# Fitting an antibody to a bacterial DNA-binding protein

An arginine near the end of a helix stands out at this site, offering a positive charge, a long side chain to pack against and a backbone open to hydrogen bonding. It belongs to the target, a bacterial DNA-binding protein, and the binder is an antibody Fv. All structures and outcomes here are computer predictions based on a modelled interface, not measurements.

Target: MDAKLKIEPRLFSVKELARYMSLSVSSVYAMVEKKQIPFKRFGKKTIRFDRKEIDAWIDGHYNKSYGVG

Starting design: VH: QVQLVQSGAEVKETGESLNISCKVSGNISTNISLSWVRQMPGNGLEWMGRINIGASFTNYRPSFQGHVTISADKSTSTAYLQWRSLKASDTAMYYCARDALIYSERPTLQVILDIWGQGTMVTVSS VL: EIVMTQSPLTLPVTPGAPASISCRSSQSLLDDHGYNELDWYLQKPGQSPQLLIYLGSNRASGVPDRFSGSGSGTDFTLKISRVEAEDVGVYYCMQTDDDFDFGQGTRLEIK

A model of the two together, with the target as the first chain:
Amino acid sequence: MDAKLKIEPRLFSVKELARYMSLSVSSVYAMVEKKQIPFKRFGKKTIRFDRKEIDAWIDGHYNKSYGVG
Amino acid sequence: QVQLVQSGAEVKETGESLNISCKVSGNISTNISLSWVRQMPGNGLEWMGRINIGASFTNYRPSFQGHVTISADKSTSTAYLQWRSLKASDTAMYYCARDALIYSERPTLQVILDIWGQGTMVTVSS
Amino acid sequence: EIVMTQSPLTLPVTPGAPASISCRSSQSLLDDHGYNELDWYLQKPGQSPQLLIYLGSNRASGVPDRFSGSGSGTDFTLKISRVEAEDVGVYYCMQTDDDFDFGQGTRLEIK
Repeated sequence: MDAKLKIEPRLFSVKELARYMSLSVSSVYAMVEKKQIPFKRFGKKTIRFDRKEIDAWIDGHYNKSYGVG
Repeated sequence: QVQLVQSGAEVKETGESLNISCKVSGNISTNISLSWVRQMPGNGLEWMGRINIGASFTNYRPSFQGHVTISADKSTSTAYLQWRSLKASDTAMYYCARDALIYSERPTLQVILDIWGQGTMVTVSS
Repeated sequence: EIVMTQSPLTLPVTPGAPASISCRSSQSLLDDHGYNELDWYLQKPGQSPQLLIYLGSNRASGVPDRFSGSGSGTDFTLKISRVEAEDVGVYYCMQTDDDFDFGQGTRLEIK
């Protein structure tokens, strides 16, 4: 009996989002800079992505301007 | 249950266009990504790029950027690899593989190539 | 791109003997969570590649216990404790840290 608990990240790092979306890391940074993808900023340098917001954005065909203050 | 079924072998001439496909069948999730992998005759595996079928986002290995096009049709769960003008050096076996997202004991997301198509042999003569 | 270097390129093995394949990366594959972002694949003659080992040491479903992966950072090893005829093929390591890069492959042969 060797079942390991699998824990899904609630917030994605840039690298994790790139994997989730099949994007390059540079493309994710570019989309954040252009405010084309929903993101959360924590402090000066930390960017994270809420999984539910990303899924909703994909379903909505990314027609919203994003930037969290 | 998930299977990747690729289109049949192709024999082409230099300068012709080509579109080969990889269809996902079975119990399909809403977030599926596929990679294309080239294997030139007598050589190893080379990752070409990937696509998220649902969102049609693509990520190319830089050496393939501009030389091939990766696309998808969400309604048929099919990914495509396309050439506008084939070269003799495009002669190879082409595999598609599923980019499976995996989670582990720590809350982090990783990726593997867990399911592979049967391959599509492309032969380009000059 | 991360350069992945395998050795040996050809590995003749007596049936029943152990085998060891080395894979070295041009940069560390150890991530911030302590996982080694390296997988191993086998391509048997005439077949598509199949996943053997993921995250350095985890066997994929259906892979026999005689296969094991070890190593960390830049130096990784795939071991087969007792080589069987069905193990013939080409073994590839693949880094998953920054997209994907394969090693050049190790052809395992029965001598």

Antibody residues are marked VH or VL and numbered sequentially along each chain; unmarked residues belong to the target. Initially, CDR-H3 and VL surround that arginine, Arg19, while CDR-H1 and CDR-H2 cover Tyr20 through Ser24. Each variant modifies the working design, the best so far.

## Variant 1

What follows from swapping VH threonine 58 to isoleucine, asparagine 59 to methionine and proline 107 to arginine, plus VL asparagine 58 to tyrosine?

Result: Predicted binding is reduced, and no reliable pose emerges. Only VH Asn59 had substantial contacts, against Leu23 and Ser24, making its replacement a plausible but unproven cause.

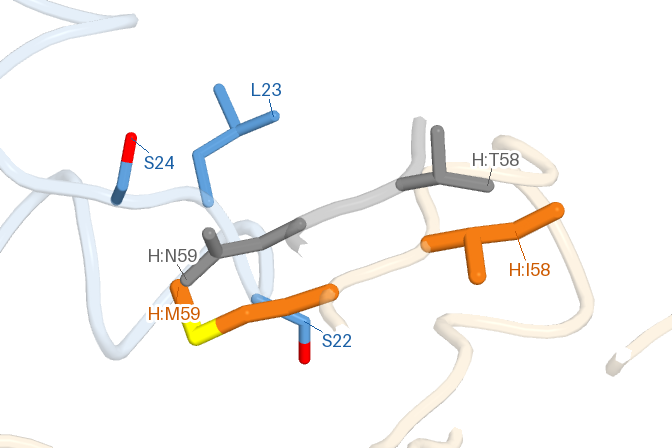
VH asparagine 59 to methionine and threonine 58 to isoleucine beside Ser22, Leu23 and Ser24, with old side chains gray, new ones orange and target residues blue. These views use one predicted model apiece and draw its polar contacts as dashes; only those that persist from model to model count as bonds in the text.

## Variant 2

How does the design respond to VH serine 33 to asparagine, tyrosine 103 to aspartate, arginine 106 to tyrosine and glutamine 110 to histidine?

Result: Predicted binding is improved, and this becomes the working design. In a shifted pose, VH Asn33 keeps serine's hydrogen bond to Ser22 and adds the Tyr20 backbone, as its longer amide allows. VH Arg50 gains a bond to the Arg19 backbone. These gains may outweigh VH 103's lost packing on Glu8 and Pro9 and VH 110's lost bond to Arg19.

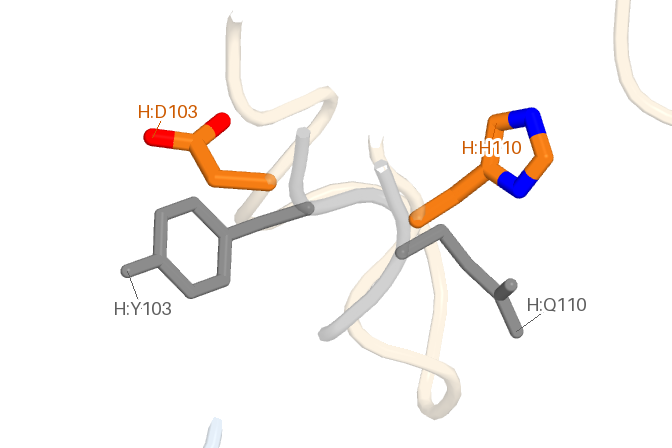
VH tyrosine 103 to aspartate and glutamine 110 to histidine, with no target residue near enough to draw.

## Variant 3

What comes of VH glycine 54 to arginine with VL aspartate 97 to glutamate?

Result: The pair improves predicted binding and is carried forward. Glycine only grazed Tyr62, whereas arginine forms salt bridges with Asp55 and Asp59 and packs on Ile58 as the pose shifts. VL 97 retains its Lys15 salt bridge. Matching this acidic helix face is the likelier source of the gain.

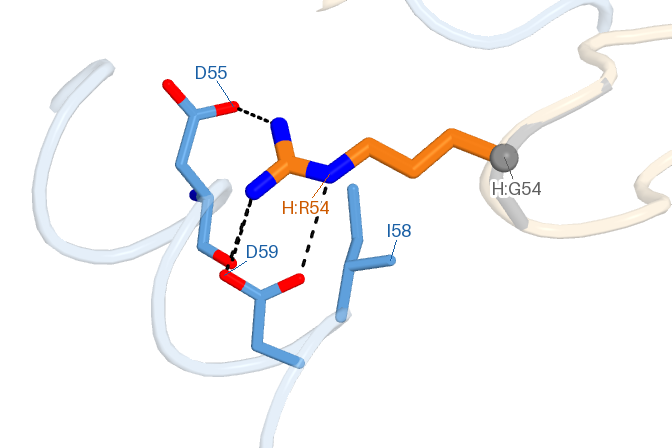
VH glycine 54 to arginine with Asp55, Ile58 and Asp59.

## Variant 4

Suppose VH asparagine 33 to histidine and arginine 50 to leucine accompany VL serine 61 to histidine and threonine 96 to tryptophan?

Result: Predicted binding is sharply reduced, leaving no dependable pose. VH Asn33, VH Arg50 and VL Thr96 supplied hydrogen bonds to Arg19, Tyr20 and Ser22. Leucine's side chain cannot make such bonds, and the rings may crowd this stretch.

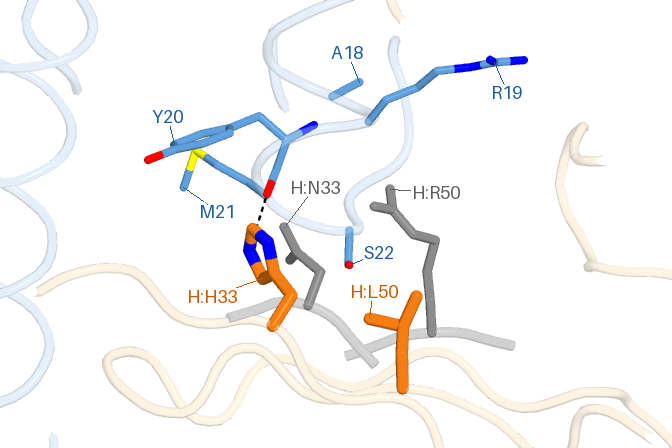
VH asparagine 33 to histidine and arginine 50 to leucine beside Ala18 through Ser22.

## Variant 5

What is the effect of VH phenylalanine 57 to alanine and threonine 108 to glycine?

Result: Predicted binding is essentially unchanged, so the working design stays. Alanine keeps Leu23 but loses the ring's packing on Met21 and Trp57, which appears dispensable. VH 108 touches the target only lightly either way.

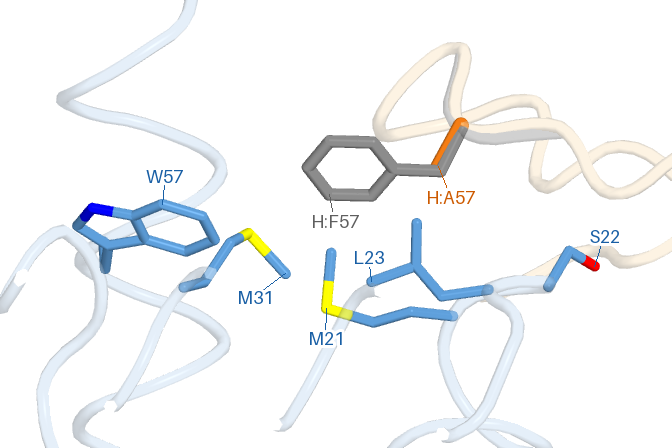
VH phenylalanine 57 to alanine with Met21, Leu23 and Trp57.

## Variant 6

How does VH phenylalanine 57 to alanine fare with VH tyrosine 106 to arginine and VL glutamate 97 to serine?

Result: This combination reduces predicted binding. The pose moves, VL 97 trades its Lys15 salt bridge for a backbone hydrogen bond, and VH Arg106 brushes Arg10. Those like charges may repel, though no swap is isolated.

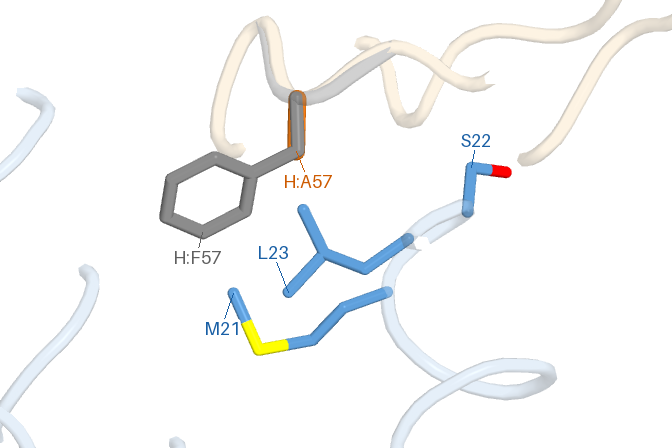
VH phenylalanine 57 to alanine with Met21, Ser22 and Leu23.

## Variant 7

What about VH threonine 108 to glycine with VL glutamate 97 to serine?

Result: Predicted binding is about level. Serine again gives up the Lys15 salt bridge, while VH Phe57 picks up Tyr62 in a shifted pose. An acid at VL 97 therefore seems optional.

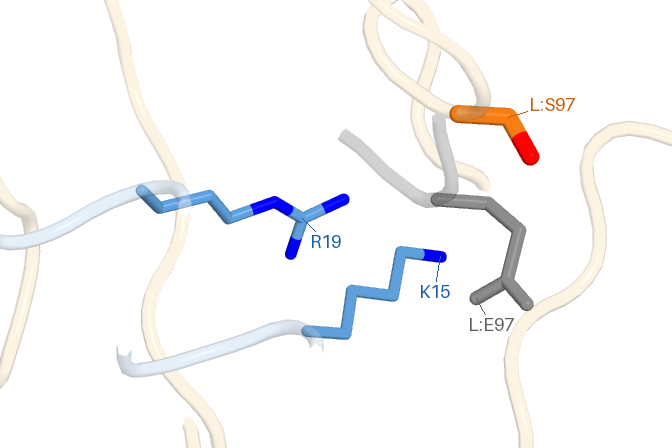
VL glutamate 97 to serine with Lys15 and Arg19.

## Variant 8

Where do VH phenylalanine 57 to alanine, proline 107 to glycine, isoleucine 112 to alanine and leucine 113 to phenylalanine lead?

Result: They leave predicted binding effectively unchanged. VH 57 again retains only Leu23, and the CDR-H3 swaps involve little or no target contact. VH Asp103 gains a salt bridge with Arg10, without net benefit.

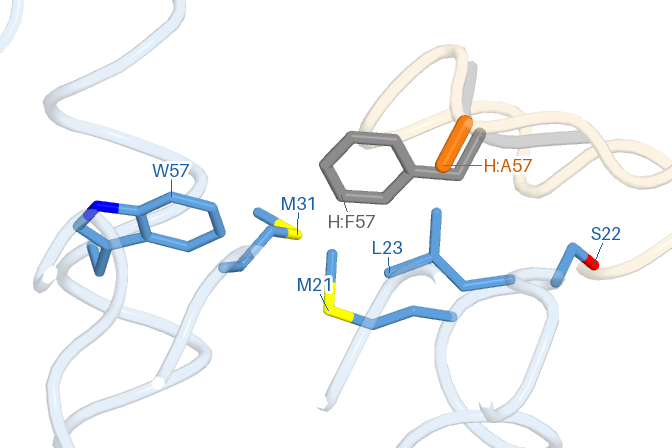
VH phenylalanine 57 to alanine near Met21, Leu23 and Trp57.

## Variant 9

What happens with VH alanine 55 to tyrosine, aspartate 103 to asparagine and aspartate 114 to glutamine, plus VL alanine 60 to glycine?

Result: Predicted binding is greatly reduced. Tyrosine keeps Ile58, adds packing on Tyr62 and hydrogen-bonds to Asp59. However, VH Arg54 loses Ile58, VH Asn31 loses packing on Tyr20 and VH Ile51 loses its Ser22 bond. The ring may displace its neighbors, although removing two negative charges could also matter.

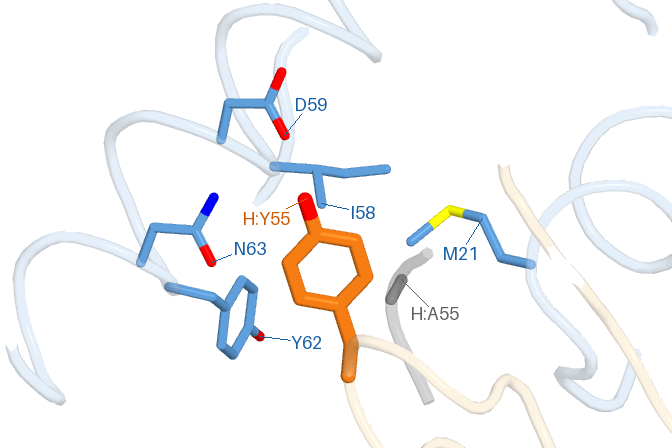
VH alanine 55 to tyrosine with Ile58, Asp59 and Tyr62.

## Variant 10

What do VH leucine 109 to glutamine and valine 111 to alanine do?

Result: Predicted binding is reduced. Leucine packed on Ile7, Phe12 and Glu16; polar glutamine keeps only Phe12 and also loses the backbone bond to Glu16. Alanine no longer reaches Arg19. This surface probably prefers substantial nonpolar side chains.

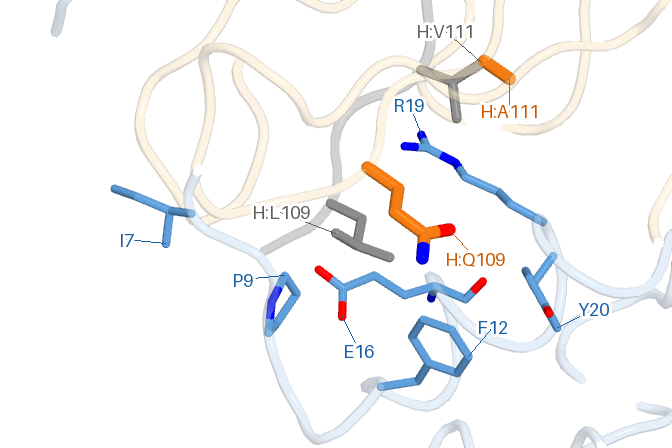
VH leucine 109 to glutamine and valine 111 to alanine with Ile7, Phe12, Glu16 and Arg19.

## Variant 11

How do VH phenylalanine 57 to alanine, proline 107 to glycine, threonine 108 to serine and histidine 110 to valine compare?

Result: There is no appreciable change in predicted binding. VH 107, 108 and 110 only skim Glu16 or Arg19, which may explain their tolerance. VH Arg50 moves its backbone hold from Arg19 to Leu23, and VH Val111 comes off Arg19.

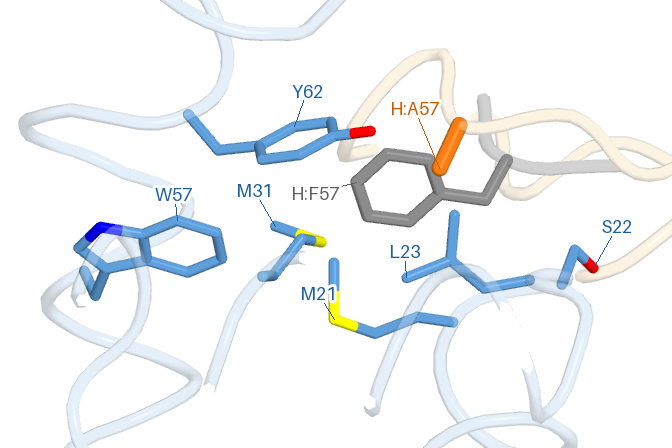
VH phenylalanine 57 to alanine beside Met21, Leu23 and Tyr62.

## Variant 12

What if VH phenylalanine 57 to alanine joins aspartate 99 to isoleucine and alanine 100 to lysine?

Result: Predicted binding is strongly reduced. VH Ile99 grazes Ser22, VH Lys100 makes no lasting contact, and VH Ile51 and Asn52 lose backbone bonds to Ser22. These changes do not clearly explain so large a drop.

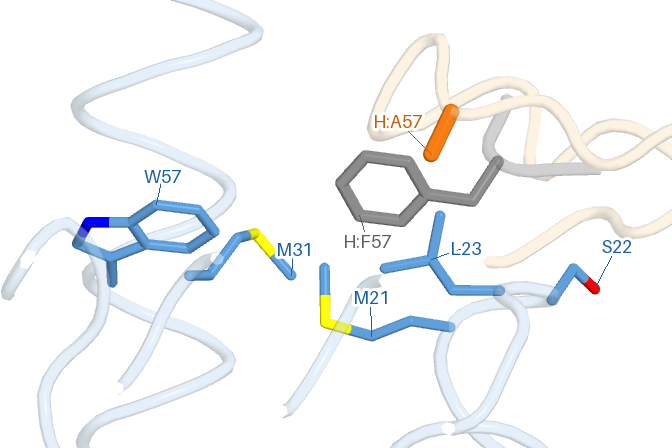
VH phenylalanine 57 to alanine with Met21, Ser22 and Leu23.

## Variant 13

What results from VH phenylalanine 57 to tyrosine and asparagine 59 to threonine?

Result: Predicted binding is severely reduced, with no trustworthy pose. The added hydroxyl may suit the nonpolar Met21, Leu23 and Trp57 patch poorly. Alternatively, VH Asn59's fit against Leu23 and Ser24 matters, since variant 1 also replaces it and loses its pose.

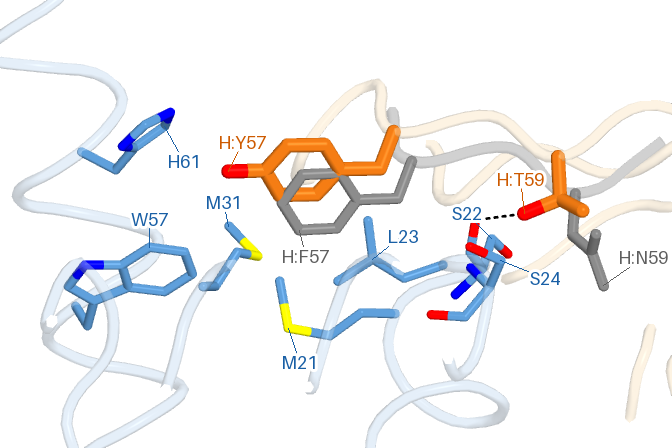
VH phenylalanine 57 to tyrosine and asparagine 59 to threonine with Met21, Leu23, Ser24 and Trp57.

## Variant 14

How do VH aspartate 99 to isoleucine and proline 107 to glycine combine with VL glutamate 97 to serine?

Result: Predicted binding is improved, giving a new working design. As the pose shifts, VL 97 exchanges its Lys15 salt bridge for a backbone bond to Arg19. VH Asp103 pairs with Arg10, and VH Leu109 packs on Tyr20. Glycine may let CDR-H3 settle differently. The Ser22 bonds lost in variant 12 vanish here too, so their loss alone cannot explain that drop.

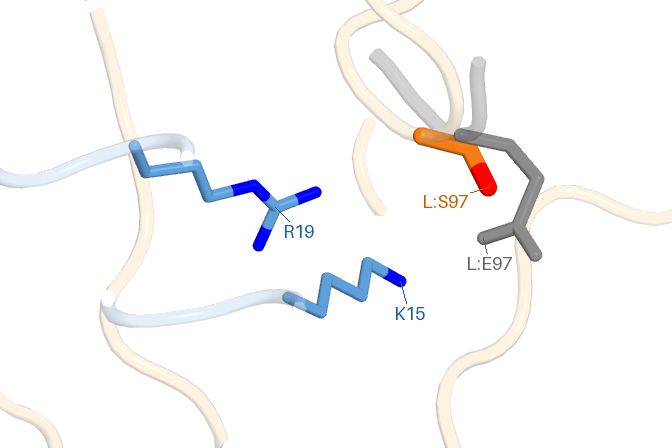
VL glutamate 97 to serine beside Lys15 and Arg19.

## Variant 15

What follows VH arginine 50 to glycine and leucine 109 to isoleucine, with VL threonine 96 to arginine?

Result: Predicted binding is reduced. Glycine loses the Leu23 backbone bond, and in the altered pose isoleucine leaves Glu16, Arg19 and Tyr20 for Arg10, Leu11, Phe12 and Arg51. VL Arg96 pairs with Glu16 but sits near the like-charged Arg19, while VH Arg54 loses its Asp55 salt bridge. The new contacts apparently fail to compensate.

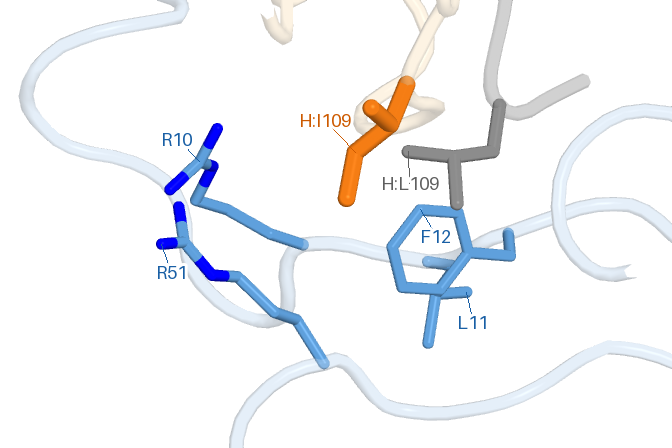
VH leucine 109 to isoleucine with Arg10, Leu11, Phe12 and Arg51.

## Variant 16

What comes of VH phenylalanine 57 to alanine, aspartate 103 to tyrosine, threonine 108 to glycine and valine 111 to isoleucine?

Result: Predicted binding is roughly unchanged. The pose shifts, and tyrosine exchanges the Arg10 salt bridge for packing on Glu8 and Pro9, also removing a negative charge near Glu16. Isoleucine preserves packing on Arg19. Gains and losses may cancel.

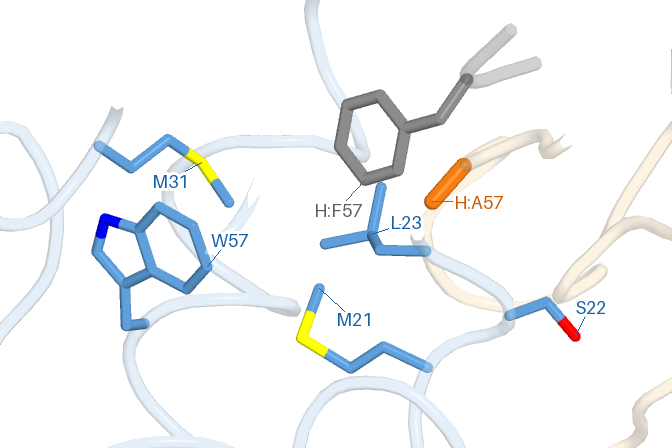
VH phenylalanine 57 to alanine with Met21, Leu23, Met31 and Trp57.

## Variant 17

And VH phenylalanine 57 to alanine, alanine 100 to lysine, threonine 108 to glycine and valine 111 to isoleucine?

Result: These swaps improve predicted binding and enter the working design. VH Ile111 packs on Arg19, VH Ser56 gains Gly67, and VH Lys100 has no stable contact. Compared with variant 16, keeping VH Asp103 or adding lysine could be decisive. All of variant 12's swaps are now present, suggesting that their effect depends on context.

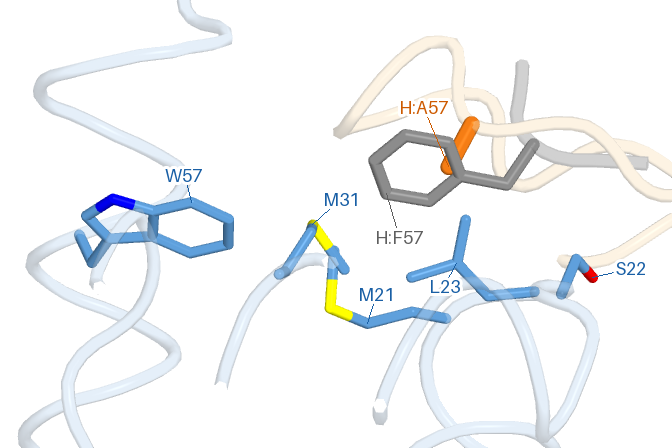
VH phenylalanine 57 to alanine near Met21, Leu23, Met31 and Trp57.

## Variant 18

What happens with VH asparagine 31 to isoleucine, arginine 50 to aspartate and arginine 54 to asparagine, plus VL threonine 96 to valine?

Result: Predicted binding is heavily reduced, and no credible pose remains. The swaps remove side chains that bonded to the Tyr20 and Leu23 backbones and paired with Asp55 and Asp59. Their combined loss probably undoes the fit.

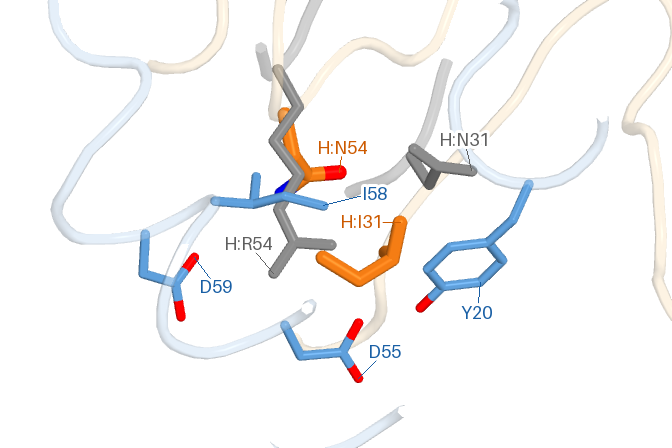
VH arginine 54 to asparagine and asparagine 31 to isoleucine with Tyr20, Asp55, Ile58 and Asp59.

## What this target wants

Variant 17 is the overall best, combining the swaps of variants 2, 3, 14 and 17. Its interface is confidently modelled, and predicted binding is greatly improved over the start.

Final design: VH: QVQLVQSGAEVKETGESLNISCKVSGNISTNINLSWVRQMPGNGLEWMGRINIRASATNYRPSFQGHVTISADKSTSTAYLQWRSLKASDTAMYYCARIKLIDSEYGGLHIILDIWGQGTMVTVSS VL: EIVMTQSPLTLPVTPGAPASISCRSSQSLLDDHGYNELDWYLQKPGQSPQLLIYLGSNRASGVPDRFSGSGSGTDFTLKISRVEAEDVGVYYCMQTSDDFDFGQGTRLEIK

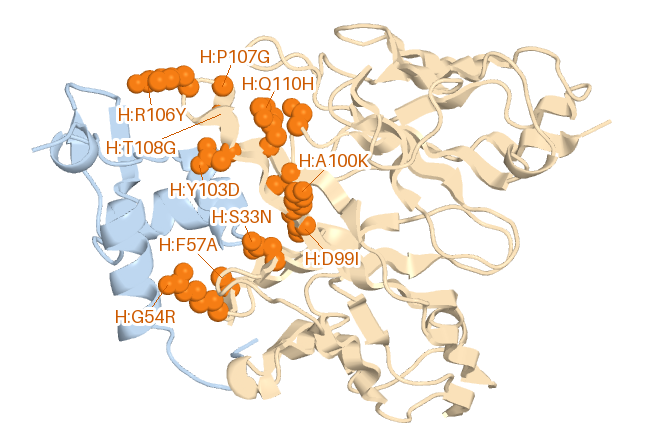
The final complex, with the target pale blue, the binder pale orange and side chains differing from the start as orange spheres.

The predictions favor hydrogen bonding along Arg19 through Leu23, using asparagines at VH 31, 33, 52 and 59, arginine at VH 50 and the backbone of VL Thr96 and Ser97. They favor complementary charges too: VH Arg54 against Asp55 and Asp59, VH Asp103 against Arg10, and VL Glu37 against Lys15 and Arg19. Nonpolar packing comes from leucine at VH 101 and 109 on Tyr20, and valine or isoleucine at VH 111 on Arg19.

Alanine suffices at VH 57, and glycine at VH 107 and 108. Because swaps always come in groups, individual contributions remain uncertain. The predictions nonetheless argue against replacing VH Arg50, VH Asn59 or VH Leu109, enlarging VH Ala55, or putting bulk or positive charge at VL 96.